Student: A proline, flanked by a tryptophan and a tyrosine, sits in a loop at this site on Hahella dihydrofolate reductase. Here are the enzyme and a helical minibinder.

Target: MEIVYYVAASLDGYIADPQGKVDWLASVADENEDYGYDTFYQGVDALVMGSKTYLKVLELGAWPYEGKPVWVFSRQEDLKLAPGVERCAGDPSTIVAHFRALDYKRVWLVGGGELLASFQEEDLVDEYIISYVPVLLGRGIPLFPPVDACARLDFQLAETFSSGLVQMRYKRLCD

Starting binder: SVLDEVFKLLRKIAMFVIPAYEYGVSNEAQIKFYKKQLKRIEKLMKKARKEGKKRALEMLKTLKERLKIMIKEAENN

Backbone model:
């Protein structure tokens, strides 16, 4: 069972500019090219996300993840849940053990940054799929938040696109 | 199917809004992105009407209304 972080970033390691803008992604936008996103999405068994991320997705008015289990980290017991959504709390390692018991093979760690950091602190992120956009932002929301955690990575794949986007896949090495 | 295309579009919009939730995003960037998706919604609504796909059409109408509200909110801060 693998926890997968899947995201786009600037070459200099930001997922958004300092105001949280993502308009720099327009340089690689193409109606006919999704950079493998749909294939990735079809291949995950479940999603896990923080409560702020969840609430932001709910604001769309239509739930995008119909047919896949979604687990939301929240201490709010009365959180309104979309169909197929479950609330969880506590340590990431506990929920990961539960995912193994459910026989999930791939779980998409959607975010946000606080949830990513908490998984990284317990060495629970197994794969990183990073799409590097050919842009330097200079500053912004970091792709990897500062955490007191070190992990060695094993190269899996790099794929280039005519837009200049390079998608890289790394797996965690476990001693 | 048209319904599959609607879910793909909805997931694309979801991917765009997730990074903005922690730090805020410029109103201009949000408006530009949402307006681009409104054009795609109109194309899909025409296809859904032609093919008689009622559920897809209702989801597109809901998403269209939500994006219009989000644009107005971004314009007004």
């Amino acid at each position: 069972m693998e926890i997968v972080y899947y995201v786009a970033a600037s070459l200099d390691g930001y997922i958004a500019d300092p105001q949280g803008k993502v308009d720099w992604l327009a340089s690689v936008a193409d109606e006919n090219e999704d950079y493998g996103y749909d294939t990735f999405y079809q291949g995950v068994d479940a999603l896990v996300m923080g409560s702020k991320t969840y609430l932001k997705v709910l604001e769309l008015g239509a739930w995008p993840y119909e047919g896949k289990p979604v687990w939301v980290f929240s201490r709010q017991e009365d959180l309104k849940l979309a169909p197929g959504v479950e609330r969880c709390a506590g340590d990431p390692s506990t929920i990961v053990a539960h995912f193994r018991a459910l026989d999930y093979k791939r779980v998409w760690l959607v975010g946000g940054g606080e949830l990513l950091a908490s998984f990284q602190e317990e060495d629970l992120v197994d794969e990183y799929i990073i799409s590097y956009v050919p842009v330097l932002l200079g500053r912004g929301i970091p792709l990897f938040p500062p955490v007191d955690a070190c992990a060695r990575l094993d190269f899996q794949l790099a794929e280039t696109f005519s837009s200049g986007l390079v998608q890289m896949r790394y797996k965690r090495l476990c001693d | 199917s048209v319904l599959d295309e609607v879910f793909k579009l909805l997931r694309k919009i979801a991917m765009f809004v997730i990074p903005a939730y922690e730090y805020g995003v410029s109103n201009e960037a949000q408006i530009k992105f949402y307006k681009k998706q409104l054009k795609r919604i109109e194309k899909l609504m025409k296809k859904a009407r032609k093919e008689g796909k009622k559920r897809a059409l209702e989801m597109l109408k809901t998403l269209k209304e939500r994006l219009k509200i989000m644009i107005k909110e971004a314009e007004n801060n």

How are edits judged?

Tutor: Each design is compared with the reference, the best so far. All structures, and all gains or losses in binding, are computed rather than measured.

Student: Does p.Arg55Ser retain less predicted affinity than the reference?

Tutor: Yes, it is predicted to retain less. The binder's Arg55, in helix 3, forms a salt bridge with the target's Glu66. Serine is short and uncharged, and this design has no reliable pose.

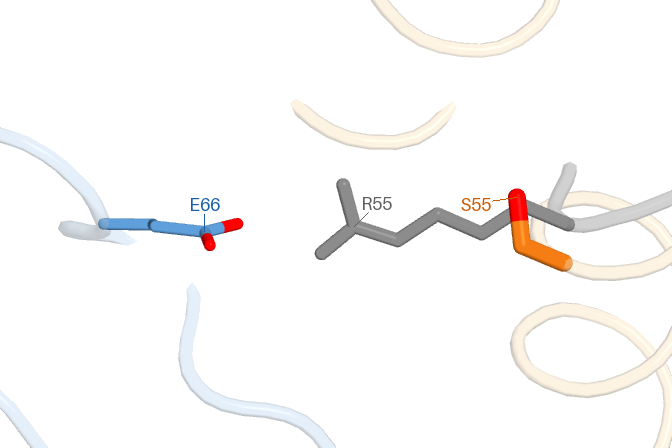
p.Arg55Ser near Glu66, with the old side chain gray, the new one orange and target residues blue. Each close-up shows one of several predicted models, with close polar atoms joined by dashes; some don't hold up in repeat predictions, and the text doesn't count them.

Student: Characterise the effect of p.Tyr21Phe.

Tutor: Favourable: predicted binding improves, making this the reference. Without its hydroxyl, this helix 1 ring stays against the target's Lys56 but leaves Lys52. The binder's Tyr23 gains contact with the target's Ile15 and Ala16, so the benefit may be indirect.

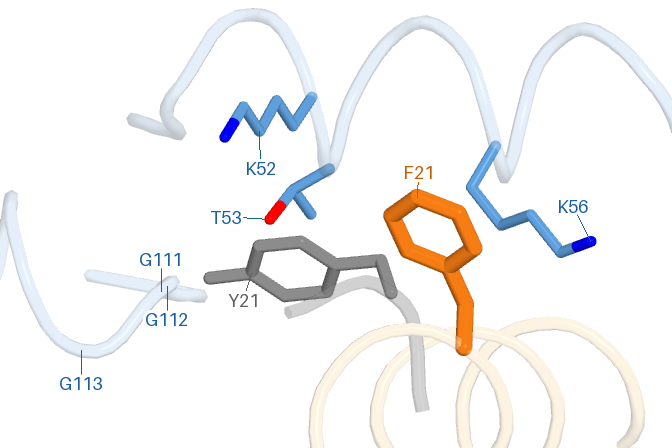
p.Tyr21Phe near target Lys52, Thr53 and Lys56.

Student: What is the impact of p.Val17Trp?

Tutor: Predicted binding strength decreases. Like valine, tryptophan rests on the target's Lys56, and it adds a hydrogen bond to that backbone. But the binder's Tyr23 loses the target's Ala16, suggesting that the bulk shifts helix 1.

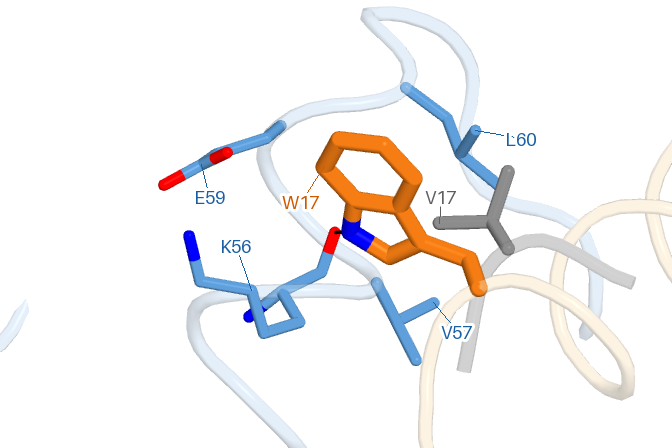
p.Val17Trp near target Lys56, Val57, Glu59 and Leu60.

Student: Is p.Arg55Phe expected to bind less well?

Tutor: Yes, weaker binding is predicted. The ring finds no lasting contact to replace the bridge to the target's Glu66. The binder's Arg11 also loses a hydrogen bond to the backbone of the target's proline, Pro64.

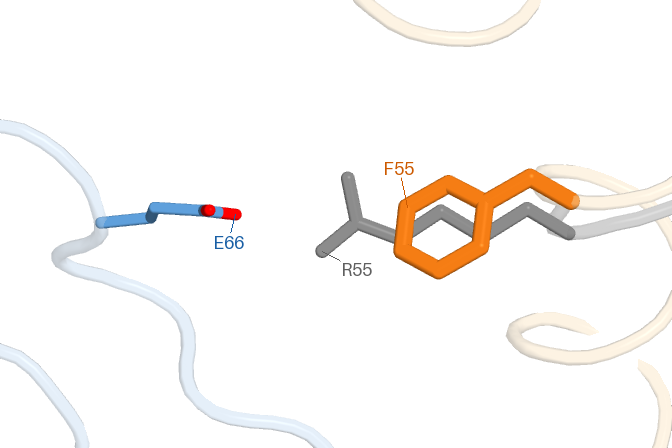
p.Arg55Phe near target Glu66.

Student: Would p.Arg11Val + p.Tyr23Trp + p.Leu63Ile tighten or loosen the grip?

Tutor: Loosen it greatly, by prediction, leaving no dependable pose. In the reference, Arg11 pairs with the target's Asp38 and lies against Tyr37, Tyr41, Pro64 and Tyr65. The binder's Tyr23 touches the target's Ile15, Ala16 and Ile141 and hydrogen-bonds to the Gly113 backbone, while the binder's Leu63 meets the target's Leu60. No single edit can be blamed.

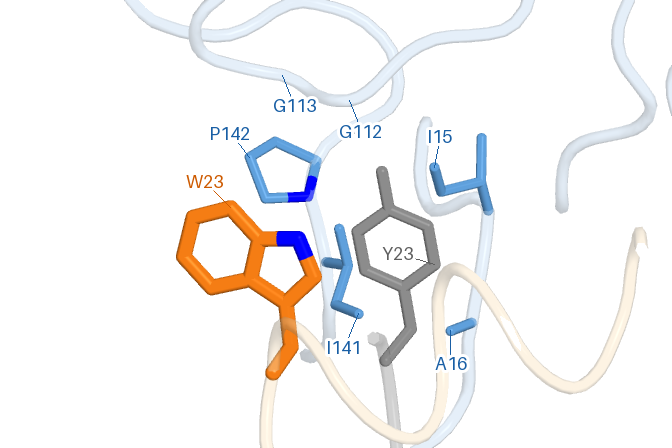
p.Tyr23Trp near target Ile15, Ala16, Gly113 and Ile141.

Student: How would binding shift with p.Phe21His?

Tutor: It is not expected to shift appreciably, so phenylalanine stays. Histidine also lies against the target's Lys56, where a more polar ring apparently serves about as well.

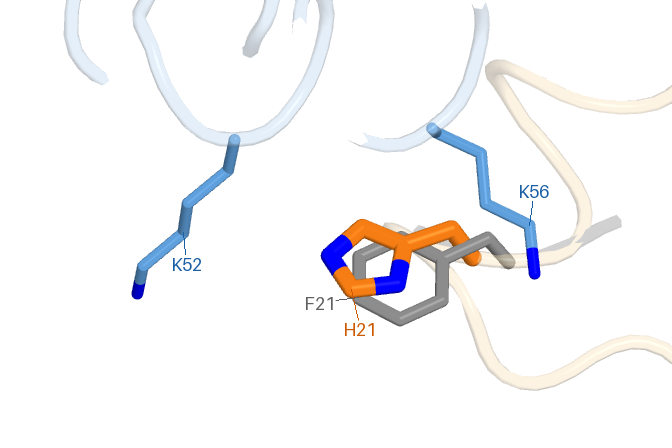
p.Phe21His near target Lys52 and Lys56.

Student: Does p.Arg11Thr retain less computed affinity?

Tutor: Yes, less in the prediction. Of the target contacts this helix 1 arginine makes, threonine keeps only Tyr37. It has neither the charge for Asp38 nor, apparently, the reach for Tyr41, Pro64 and Tyr65.

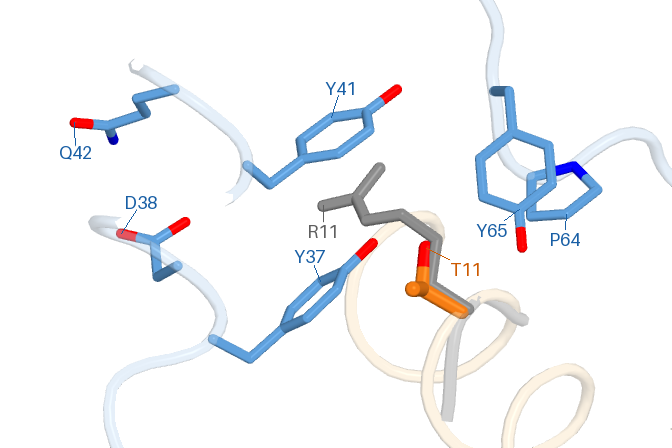
p.Arg11Thr near target Tyr37, Asp38, Tyr41 and Pro64.

Student: Characterise the effect of p.Arg11Ser.

Tutor: Very unfavourable: predicted binding suffers heavily, and the binder cannot be placed with confidence. Serine probably leaves the target's tyrosines uncovered and Asp38 without this partner.

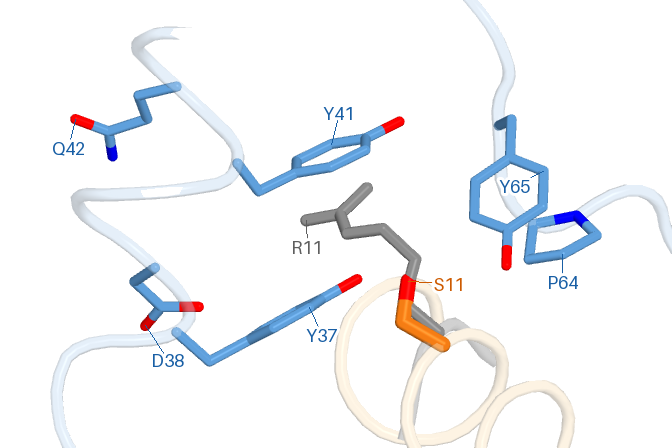
p.Arg11Ser near target Tyr37, Asp38, Tyr41 and Tyr65.

Student: Identify the impact of p.Arg55Gln.

Tutor: Computed binding strength decreases. Glutamine is polar but neutral, and forms nothing lasting with the target's Glu66. The binder's Arg11 again loses its hydrogen bond to the target's Pro64.

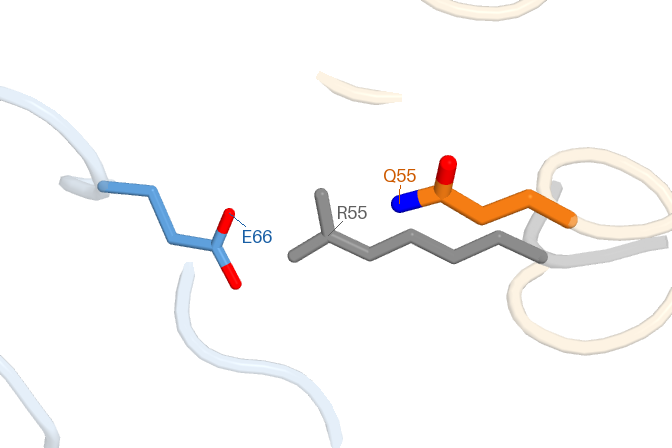
p.Arg55Gln near target Glu66.

Student: Is p.Ser26Arg predicted to bind less well?

Tutor: Yes, weaker binding is expected. This loop serine grazes the target's Gly20 and Val22, whereas arginine brushes Lys21, a like charge. The binder's Asn27 gains contact with that lysine, but its Val17 and Tyr23 lose the target's Lys56 and Ile15 respectively, perhaps because the loop adjusts.

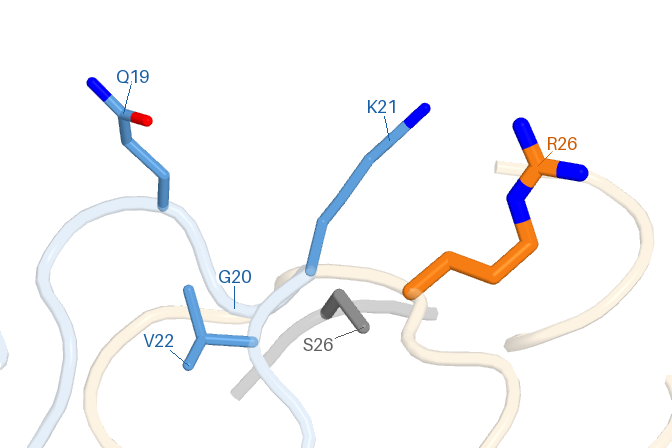
p.Ser26Arg near target Gly20, Lys21 and Val22.

Student: Would p.Arg11Leu tighten or loosen the grip?

Tutor: Loosen it sharply, the prediction says, with no trustworthy pose. Leucine could suit the target's tyrosines but cannot pair with Asp38, so hydrophobic bulk seems insufficient. The contacts do not explain why threonine fares less badly than leucine or serine.

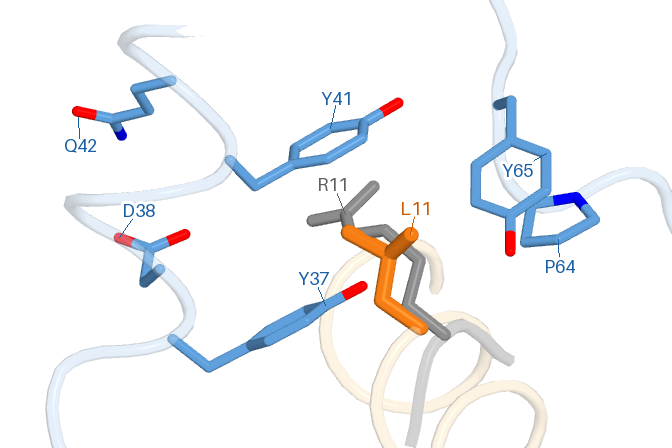
p.Arg11Leu near target Tyr37, Asp38, Tyr41 and Tyr65.

Student: How would binding shift with p.Arg66Leu?

Tutor: It is predicted to weaken greatly, and the pose becomes uncertain. The binder's Arg66, in helix 3, lies on the target's Leu60. In the starting design it also hydrogen-bonds to the backbone of the target's Glu59, so its length and polar tip may both matter.

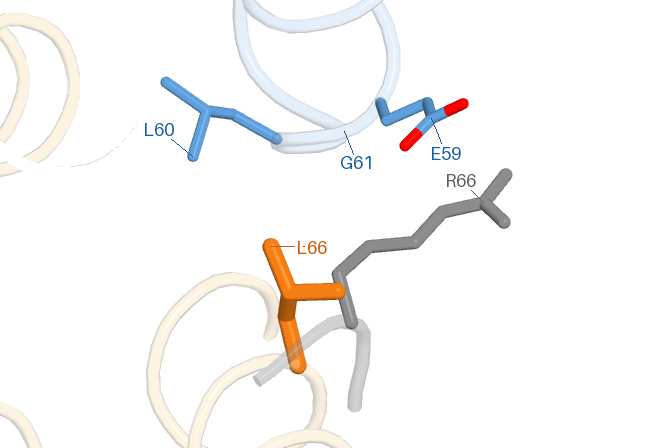
p.Arg66Leu near target Glu59, Leu60 and Gly61.

Student: Does p.Arg55Asn retain less predicted affinity?

Tutor: Yes, it is modelled to retain less. Asparagine makes no stable target contact. Small, aromatic and amide replacements all fall short, which points to the charge pairing with the target's Glu66.

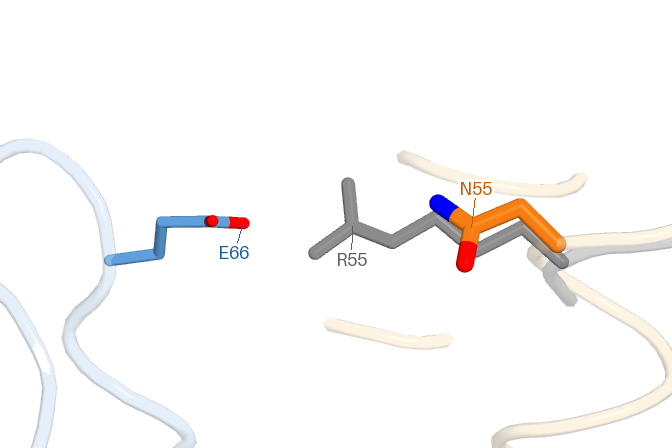
p.Arg55Asn near target Glu66.

Student: Characterise the effect of p.Phe7Gln.

Tutor: Unfavourable: predicted binding suffers. The helix 1 phenylalanine covers the target's Pro64 and Glu66, while glutamine only skims them and Trp63. The binder's Arg11 also loses its hydrogen bond to that proline. Aromatic faces stack well on proline, which may explain the preference.

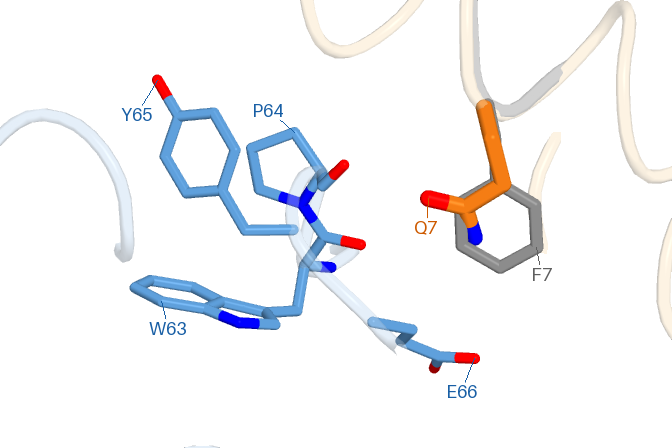
p.Phe7Gln near target Trp63, Pro64 and Glu66.

Student: Identify the impact of p.Gln37Lys.

Tutor: Predicted binding strength increases greatly, and this becomes the reference. The binder's Gln37, in helix 2, has no persistent target contact, whereas lysine forms a salt bridge with the target's Glu31. The binder's Val25 also gains contact with the target's Asp23. The added charge plausibly gives this helix an anchor.

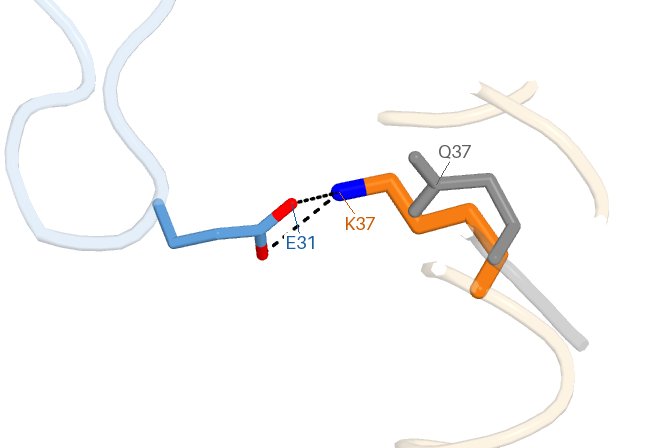
p.Gln37Lys near target Glu31.

Student: Is p.Met15Leu + p.Pro19Leu + p.Met70Phe expected to bind less well?

Tutor: No, better binding is predicted, and all three edits join the reference. In helix 1, Leu15 keeps methionine's contacts with the target's Tyr37 and Trp108 but loses Tyr6. The binder's Leu19 grazes the target's Val22, as proline does, and also Leu25. In helix 3, Phe70 settles on the target's Glu59 and Leu60, which methionine hardly reaches.

Elsewhere, the binder's Lys8, Ala14 and Lys36 gain the target's Asp38, Pro64 and Glu31 respectively. Its Ile13 loses the target's Leu60, and its Arg11 loses Tyr37 and the hydrogen bond to Pro64. Fuller packing or a steadier helix without proline could help, but no edit earns individual credit.

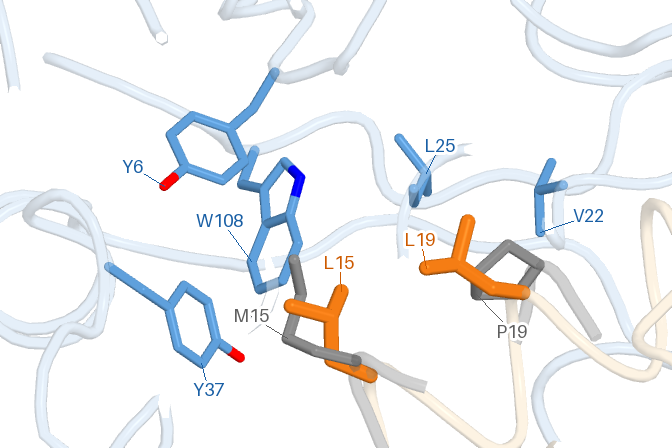
p.Met15Leu and p.Pro19Leu near target Tyr6, Val22, Leu25, Tyr37 and Trp108.

Student: Would p.Leu10Gln tighten or loosen the grip?

Tutor: Loosen it considerably, according to the prediction. This helix 1 leucine fits against the target's Leu60, Ala62 and Pro64, and glutamine keeps only Pro64, probably being too polar for the patch. Although the binder's Arg11 regains the target's Tyr37, its Glu22 loses a hydrogen bond to the target's Gly113, and its Tyr23 and Gly24 let go of the target's Val22.

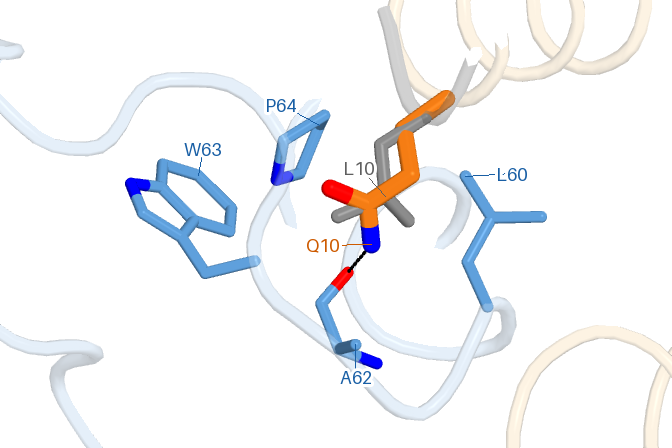
p.Leu10Gln near target Leu60, Ala62 and Pro64.

Student: How would binding shift with p.Phe7Tyr + p.Lys8Met + p.Arg55Phe?

Tutor: It is expected to weaken. Tyr7 keeps the target's Glu66 but loses Pro64. Met8 touches the target's Asp38 without lysine's salt bridge, and Phe55 gives up the bridge to Glu66. The binder's Tyr23 also loses the target's Ile141. Since p.Arg55Phe is unfavourable alone in an earlier reference, the cost of the other two edits is unclear.

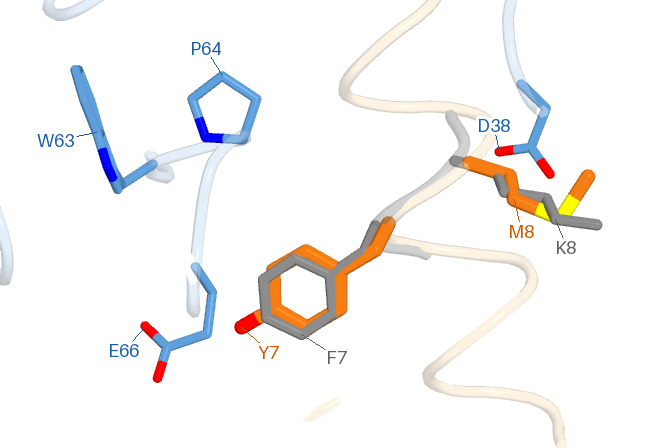
p.Phe7Tyr and p.Lys8Met near target Asp38, Pro64 and Glu66.

Student: Which design is best overall?

Tutor: The one carrying p.Met15Leu + p.Pro19Leu + p.Tyr21Phe + p.Gln37Lys + p.Met70Phe. It is predicted to bind far better than the start, with a confidently modelled interface.

Final binder: SVLDEVFKLLRKIALFVILAFEYGVSNEAQIKFYKKKLKRIEKLMKKARKEGKKRALEMLKTLKERLKIFIKEAENN

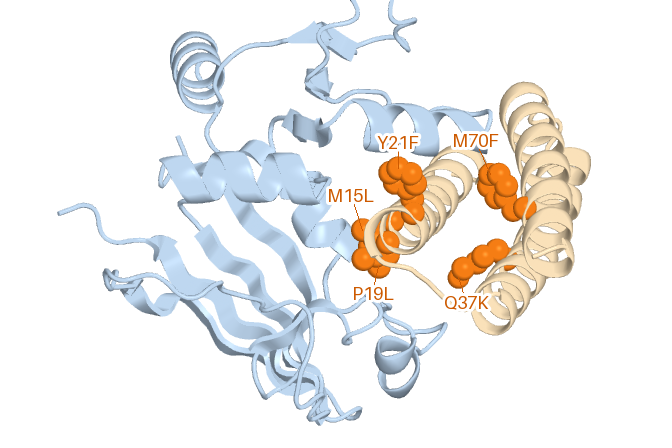
The final complex, with the target pale blue, the binder pale orange and side chains differing from the start as orange spheres.

Student: What does this target want from a binder?

Tutor: The predictions favour positive charges facing its acidic residues: binder Arg11 at Asp38, where Lys8 also pairs, and binder Arg55 at Glu66. Binder Lys37 is strongly favoured too, although its bridge to the target's Glu31 is not evident in the final model, where the binder's Lys36 touches that residue.

They also favour nonpolar cover for the target's Leu60, Ala62 and Pro64, from binder Phe7 and Leu10, with the long Arg66 alongside. Against the target's Lys56, phenylalanine or histidine suits binder position 21. Binder Leu15, Leu19 and Phe70 are supported only as a group.

The edits they disfavour are neutral replacements for the arginines at binder positions 11, 55 and 66, glutamine at 7 or 10, and extra bulk such as tryptophan at 17 or arginine at 26.